# Shaping a minibinder for a Mut7-C RNAse domain-containing protein

Our target is a Mut7-C RNAse domain-containing protein from Chloroflexota.

Target sequence: MSDVSFLVDAMLGTLAKWLRILGYDTVYDARLDDDALVRLAMSEGRLLLTRDRGLAARRGPACLLIEETGLRRQLAQVLQFVGGKPQATFTRCPRCNSPLTPIDKEQARGRVPPFTFQTQNEFHLCPRCARFYWSGTHRAAMEKWLRDI

Starting binder sequence: QLNLNGKERARHRWVAKMLAESLKWFIEQMRKAREAREARKAKATSKEDEAQFKQEEEEDAEDVEIEFIMQREMARELLAQ

Here is the predicted structure of the unmutated complex.
Amino acid sequence: MSDVSFLVDAMLGTLAKWLRILGYDTVYDARLDDDALVRLAMSEGRLLLTRDRGLAARRGPACLLIEETGLRRQLAQVLQFVGGKPQATFTRCPRCNSPLTPIDKEQARGRVPPFTFQTQNEFHLCPRCARFYWSGTHRAAMEKWLRDI
Amino acid sequence: QLNLNGKERARHRWVAKMLAESLKWFIEQMRKAREAREARKAKATSKEDEAQFKQEEEEDAEDVEIEFIMQREMARELLAQ
Repeated sequence: MSDVSFLVDAMLGTLAKWLRILGYDTVYDARLDDDALVRLAMSEGRLLLTRDRGLAARRGPACLLIEETGLRRQLAQVLQFVGGKPQATFTRCPRCNSPLTPIDKEQARGRVPPFTFQTQNEFHLCPRCARFYWSGTHRAAMEKWLRDI
Repeated sequence: QLNLNGKERARHRWVAKMLAESLKWFIEQMRKAREAREARKAKATSKEDEAQFKQEEEEDAEDVEIEFIMQREMARELLAQ
């Protein structure tokens, strides 16, 4: 369950970012055509997420047809299908999918909002993007946001 | 002996001030990012560069939306007892 990974087709880029926020390894590349999506999903063992019924009917990859039109309901559909909950939010970079690296709080000084720095103790850095994240209140806020679905 | 309403009002004022300062910080960071991008656009000479800048703007806008949601919900948690 916690090891599920995704491959997301071109129409679902925002969903891909939010799956990364929730801690899931999620590949998104809008340049891939249908044949490339099928091959990559199979070779890497990823659940293929798409709104295209023809792609979802292809033999080979595990695939979920995304029927909901709103982001929150799309996330709920995916999480229900894989039997998962948001686990360790902001352990993976939403922009580039890289694992985030824990850092000392002092390294975040001046690099995050002052309110965040004063109220949070756990910070992470994306080594590729050089962006700073924090997991504690983001996780609680994300869980609340998802419950309002 | 204890002024619980006074302590609650002081805590609420502190949270409101810190949120306003964090929002000002975030807005200033977005302004700096836009200025840096505009300076790069002024030096750019190709159509591929224009597509790159549009992608960066869209990604920054999505990051802004995520940040606002997170800060709003953090404030709600800090004010809940």

Every structure and binding change here is computed by a prediction model, and none is measured in the lab.

## Around the target's Phe115 and Thr119

Let's begin with p.Leu78Phe, in the binder's second helix. The starting design cannot be placed reliably, so the leucine's partners are unknown. Predicted binding is better than the start's, and this mutant becomes our baseline, the design we build on. Phe78 rests against target Thr119, perhaps helped by its larger surface.

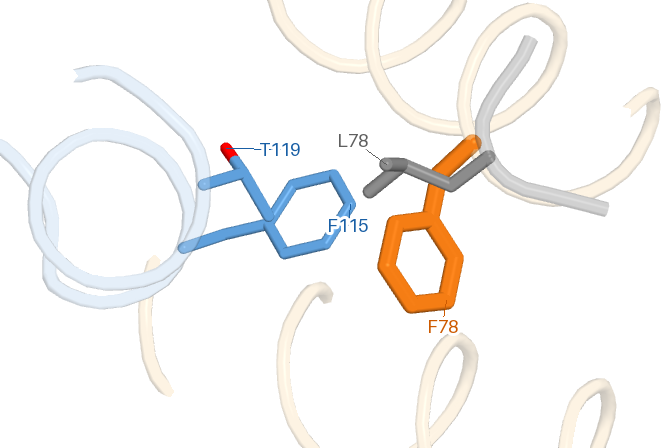
Here is p.Leu78Phe, old side chain gray and new one orange, with target Phe115 and Thr119 in blue. The close-ups each come from a single predicted structure, whose polar contacts are dashed; some don't hold up in repeat predictions, and the text doesn't count them.

In the first helix, p.Ser22Val replaces a serine that touches target Pro113 and hydrogen-bonds to the Phe115 backbone. The mutant's predicted affinity falls sharply, so we keep serine. No reliable pose emerges, plausibly because valine lacks the hydroxyl for that bond.

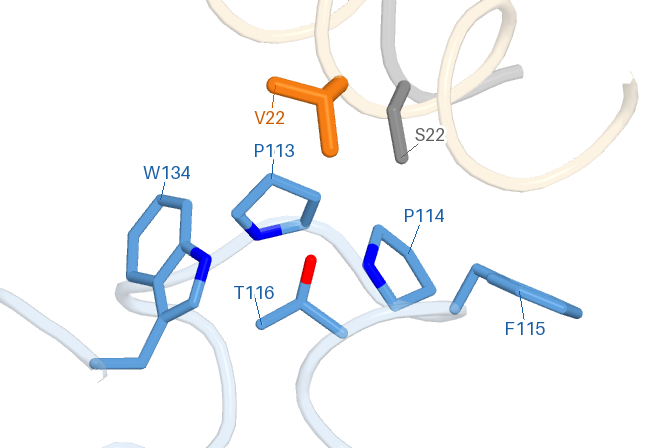
We see p.Ser22Val with target Pro113 through Thr116 and Trp134.

## Along the binder's second helix

Now take p.Glu73Met, where the glutamate lies against target Trp145. The predicted consequence is greatly strengthened binding, and we carry it forward. Met73 packs against target Ala141, Met142 and Trp145, a nonpolar patch that probably suits an uncharged chain better.

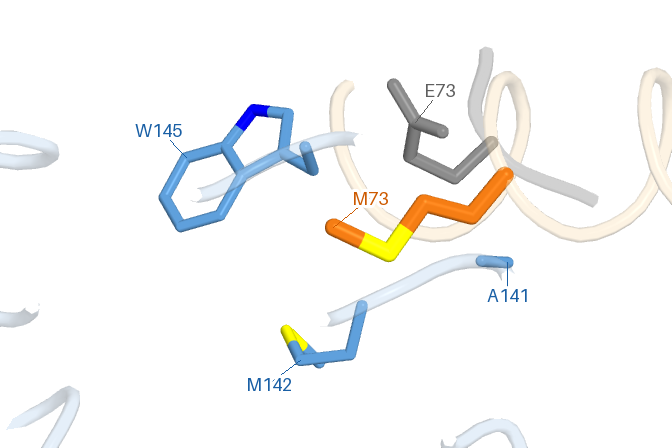
This is p.Glu73Met with target Ala141, Met142 and Trp145.

One turn away, p.Ile69Val trims a side chain touching target Trp18 and Trp145. Mutant and baseline are predicted to bind about equally, so isoleucine stays. Valine reaches both tryptophans, suggesting the extra carbon is dispensable.

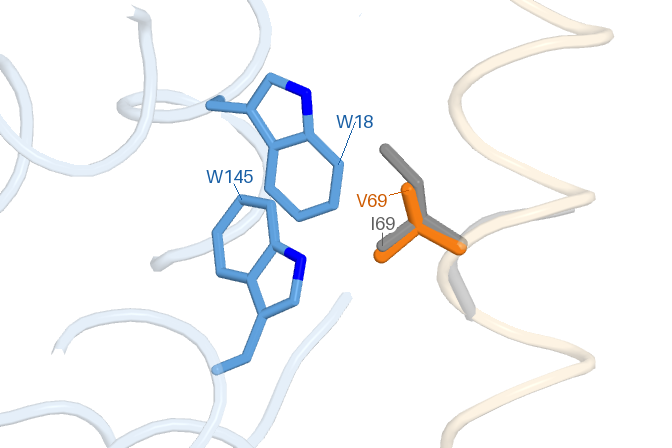
Target Trp18 and Trp145 accompany p.Ile69Val.

With p.Glu67Phe, we replace a glutamate that contacts target Pro113 and hydrogen-bonds to Thr116. Modelled binding is better than the baseline's, and we adopt the replacement. Phe67 loses the bond but keeps Pro113, and aromatic rings often pair well with proline. Binder Trp25 also gains a hydrogen bond to target Gly110, which may contribute.

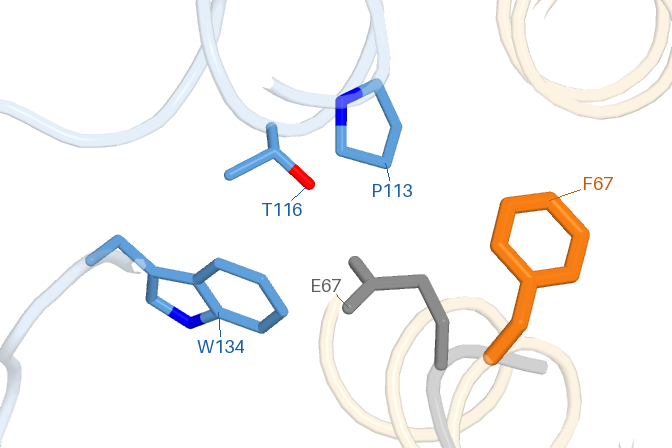
Here is p.Glu67Phe with target Pro113, Thr116 and Trp134.

## Near the target's Phe115 and His138

What about p.Trp14Ile? This first-helix tryptophan lies against target Phe115, Gln118 and Thr119. Predicted affinity drops steeply, and the baseline stands. The binder shifts, putting Ile14 against target Trp145, Leu146 and Ile149, so the broad ring probably helps set the pose.

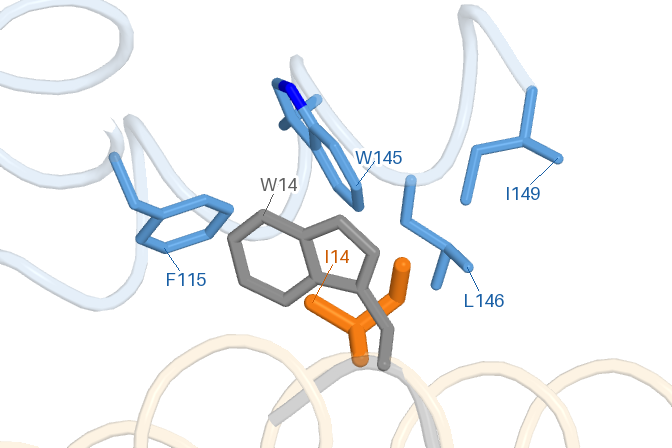
We see p.Trp14Ile, the old binder overlaid on the new pose, with target Phe115, Trp145, Leu146 and Ile149.

In the second helix, p.Glu77Lys reverses the charge of a residue that touches and hydrogen-bonds to target His138. The computed consequence is weakened binding, so glutamate stays. Lysine only grazes the histidine, perhaps because it cannot accept a hydrogen bond as glutamate can.

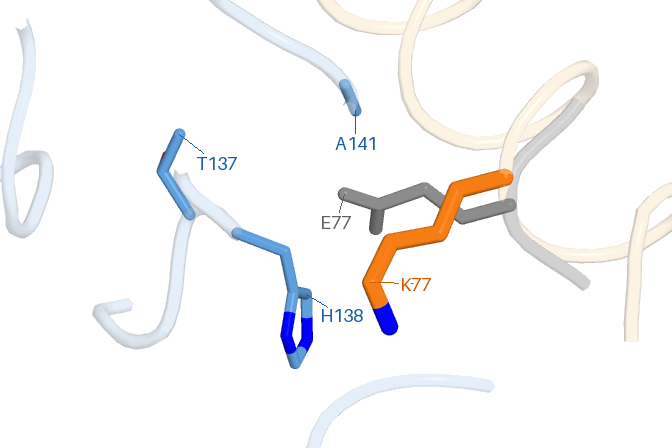
This is p.Glu77Lys with target Thr137, His138 and Ala141.

Next, p.Leu19Met changes a first-helix contact with target Phe115. Against the baseline, the mutant is expected to bind about the same, and we keep leucine. Methionine meets the same ring, apparently offering comparable nonpolar surface.

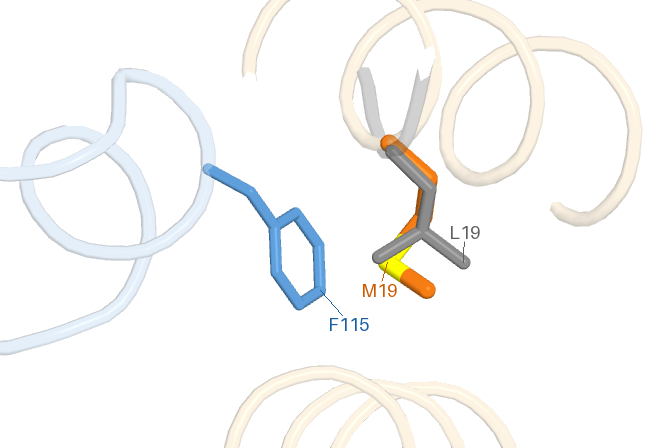
Target Phe115 accompanies p.Leu19Met.

Consider p.Gln71Phe, where the second-helix glutamine touches target Pro113 and hydrogen-bonds to Thr116. Predicted binding is far worse than the baseline's, so glutamine remains. Phe71 finds no stable partner, and binder Trp14 loses target Gln118 and Thr119. Remember that binder position 67 has already given up its bond to Thr116, so this one may be harder to spare.

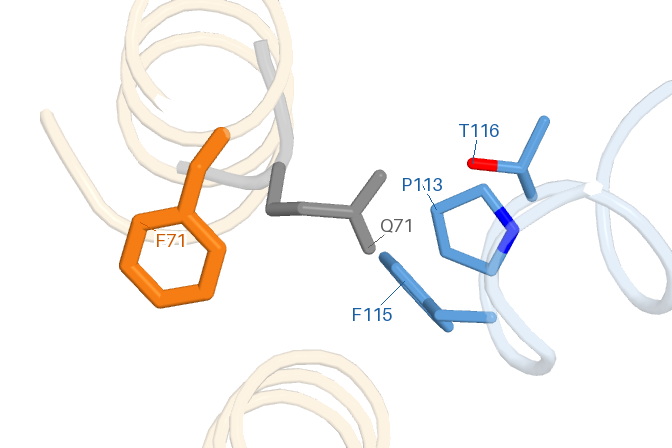
Here is p.Gln71Phe with target Pro113, Phe115 and Thr116.

## The target's proline pair and nonpolar patches

In the first helix, p.Glu21Gln neutralizes a residue resting on target Pro114. Predicted affinity is essentially maintained, and the baseline is unchanged. Glutamine keeps the contact, so the charge seems unimportant.

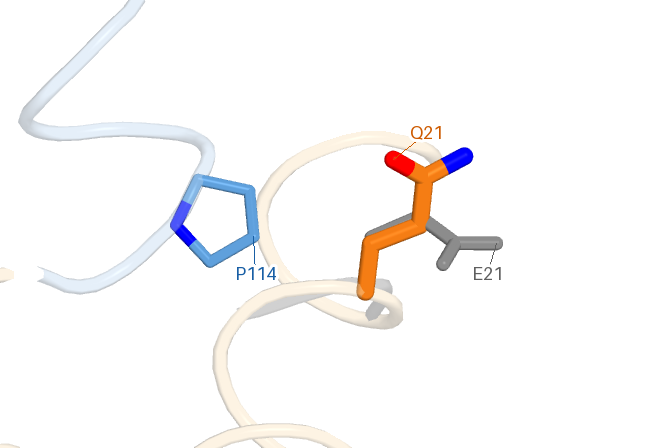
We see p.Glu21Gln with target Pro114.

With p.Met73Ile, we revisit the methionine against target Ala141, Met142 and Trp145. The modelled consequence is preserved binding, and methionine stays. Isoleucine loses Ala141 but holds the others, which suggests that nonpolar character matters more than exact shape.

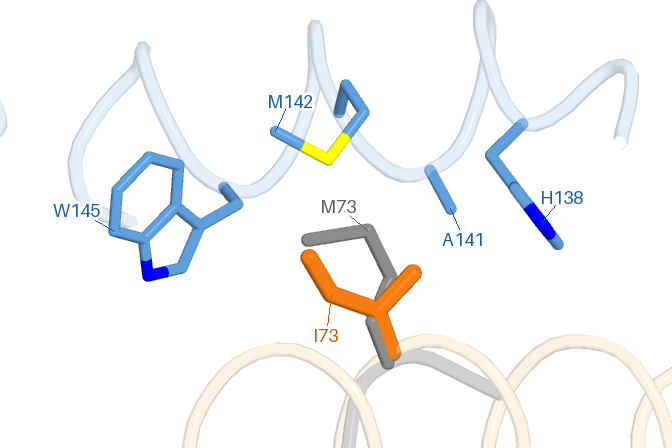
This is p.Met73Ile with target His138, Ala141, Met142 and Trp145.

Then p.Phe67Val shrinks the side chain on target Pro113. This mutant is predicted to bind more weakly than the baseline, so we retain phenylalanine. Valine scarcely reaches the proline, and is probably too short.

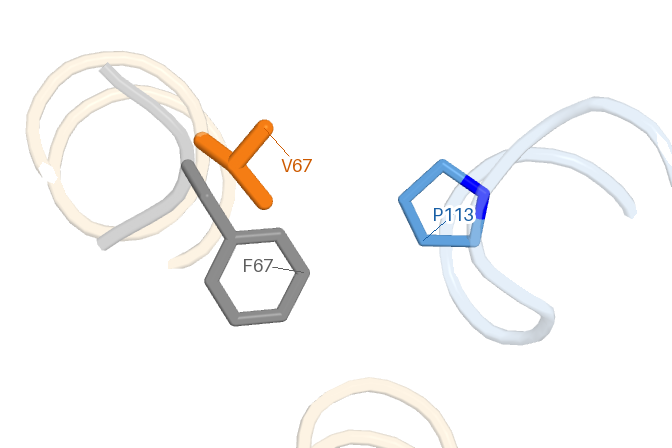
Target Pro113 accompanies p.Phe67Val.

Now try p.Met74Leu, in the second helix, where methionine sits among target Phe115, Thr116, Gln120, Trp134 and His138. Computed binding is on par with the baseline, which we keep. Leucine holds all but His138, apparently filling the space well enough.

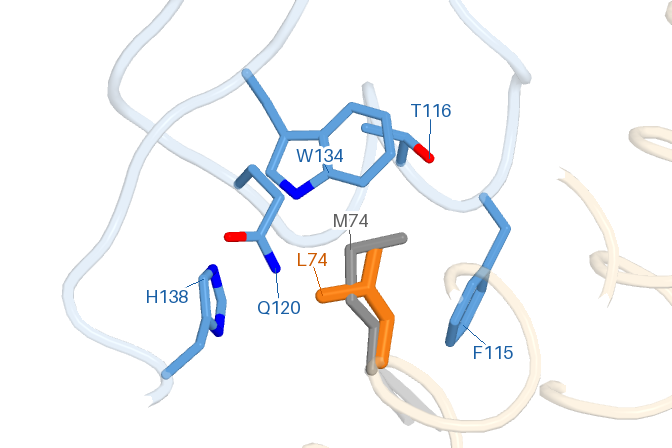
Here is p.Met74Leu with target Phe115, Thr116, Gln120, Trp134 and His138.

## The target's Thr14 helix and the stretch from Gly110

With p.Glu65Met, we replace a second-helix glutamate that only brushes target Thr14 and Leu71. Expected affinity holds about steady, so glutamate stays. Methionine settles against Leu71, while binder Asp63 and Ile66 lose contact with target Lys17. The gain and losses may cancel.

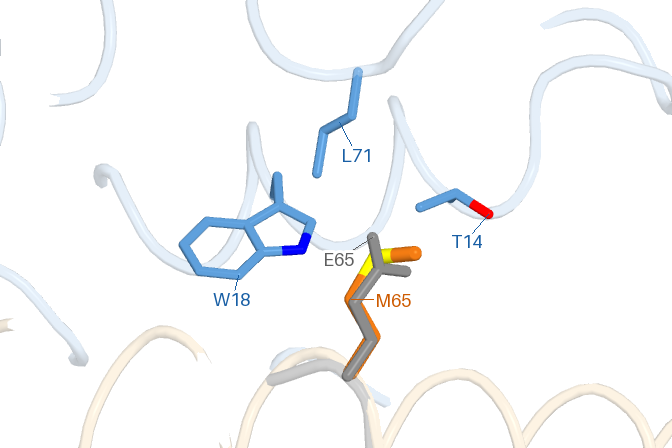
We see p.Glu65Met with target Thr14, Trp18 and Leu71.

In the first helix, p.Trp25Gln replaces a ring that spans target Gly110 through Pro114 and hydrogen-bonds to the Gly110 backbone. The predicted consequence is weaker binding, and we keep tryptophan. Glutamine bonds to the target's Val112 backbone and touches Pro114, which probably cannot make up for the lost packing.

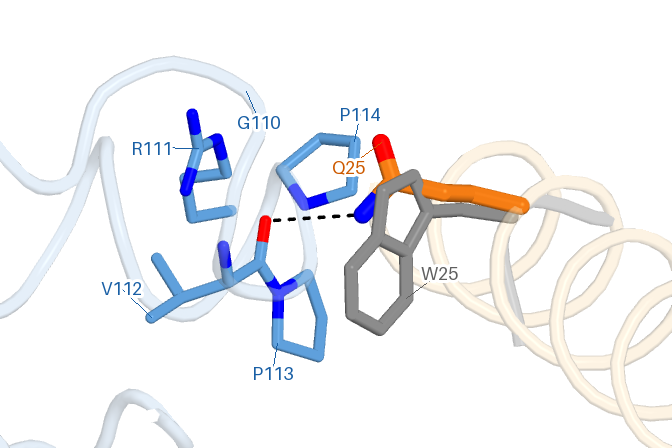
This is p.Trp25Gln with target Gly110 through Pro114.

Back on the second helix, p.Glu62Ser shortens a glutamate that hydrogen-bonds to target Thr14 and forms a salt bridge with Lys17. Mutant and baseline are modelled to bind alike, so the baseline stands. Serine touches and hydrogen-bonds to Lys17, perhaps compensating as that lysine loses its salt bridges to binder positions 62 and 63.

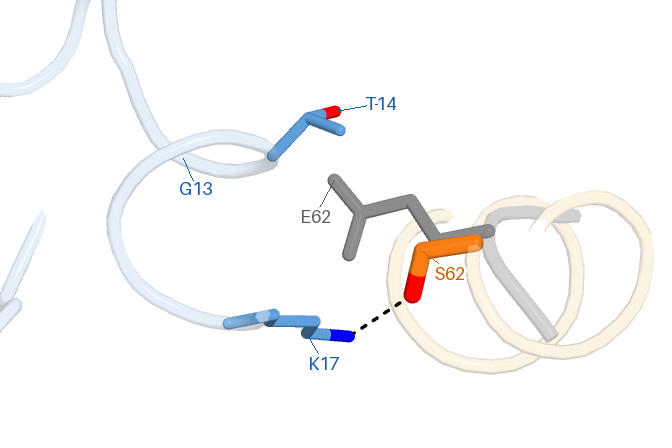
Target Gly13, Thr14 and Lys17 accompany p.Glu62Ser.

Now p.Ser22Ala removes the hydroxyl that bonds to the target's Phe115 backbone. Predicted binding is far worse than the baseline's, so serine stays. Alanine touches target Pro113, the pose shifts, and binder Trp14, Val15 and Met18 lose contacts. Since both alanine and the larger valine fare badly, the missing hydrogen bond is a likelier cause than size.

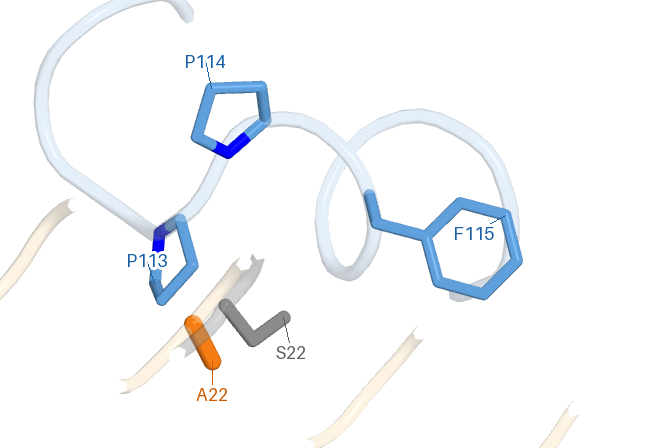
Here is p.Ser22Ala with target Pro113, Pro114 and Phe115.

## The interface as a whole

Our best design carries p.Leu78Phe, p.Glu73Met and p.Glu67Phe. It has a confidently modelled interface and is predicted to bind far better than the start.

Its sequence: QLNLNGKERARHRWVAKMLAESLKWFIEQMRKAREAREARKAKATSKEDEAQFKQEEEEDAEDVEIFFIMQRMMAREFLAQ

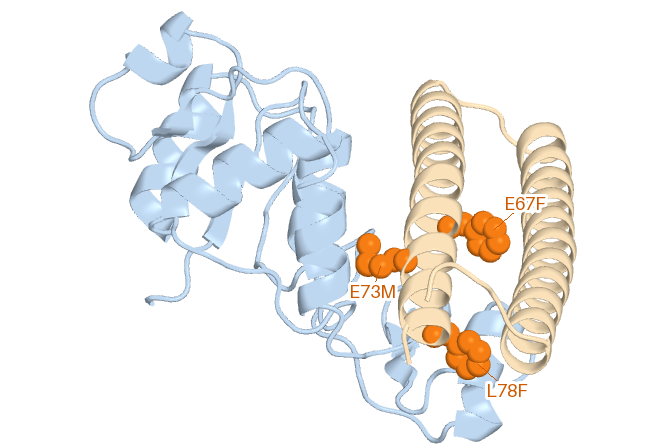
The whole complex shows the target in pale blue, the binder in pale orange, and side chains differing from the start as orange spheres.

So what does this target want? Along its stretch from Gly110 to Thr119, the predictions favor large aromatic side chains: the binder's Trp14, Trp25, Phe67 and Phe78. Among these, they favor specific hydrogen bonds, from binder Ser22 to the target's Phe115 backbone, Gln71 to target Thr116, and Glu77 to target His138.

At binder position 73, facing target Met142 and Trp145, they favor a nonpolar side chain, either methionine or isoleucine. Binder positions 19, 69 and 74 also tolerate conservative nonpolar replacements. The binder's acidic Glu59, Asp60, Glu62 and Asp63 face the basic patch of target Lys17, Arg95 and Arg131, although only Glu62 is tested, and serine does about as well there.

What the predictions suggest avoiding is shrinking those aromatics, putting glutamate back at binder position 73, or giving up the hydrogen bonds at 22, 71 and 77.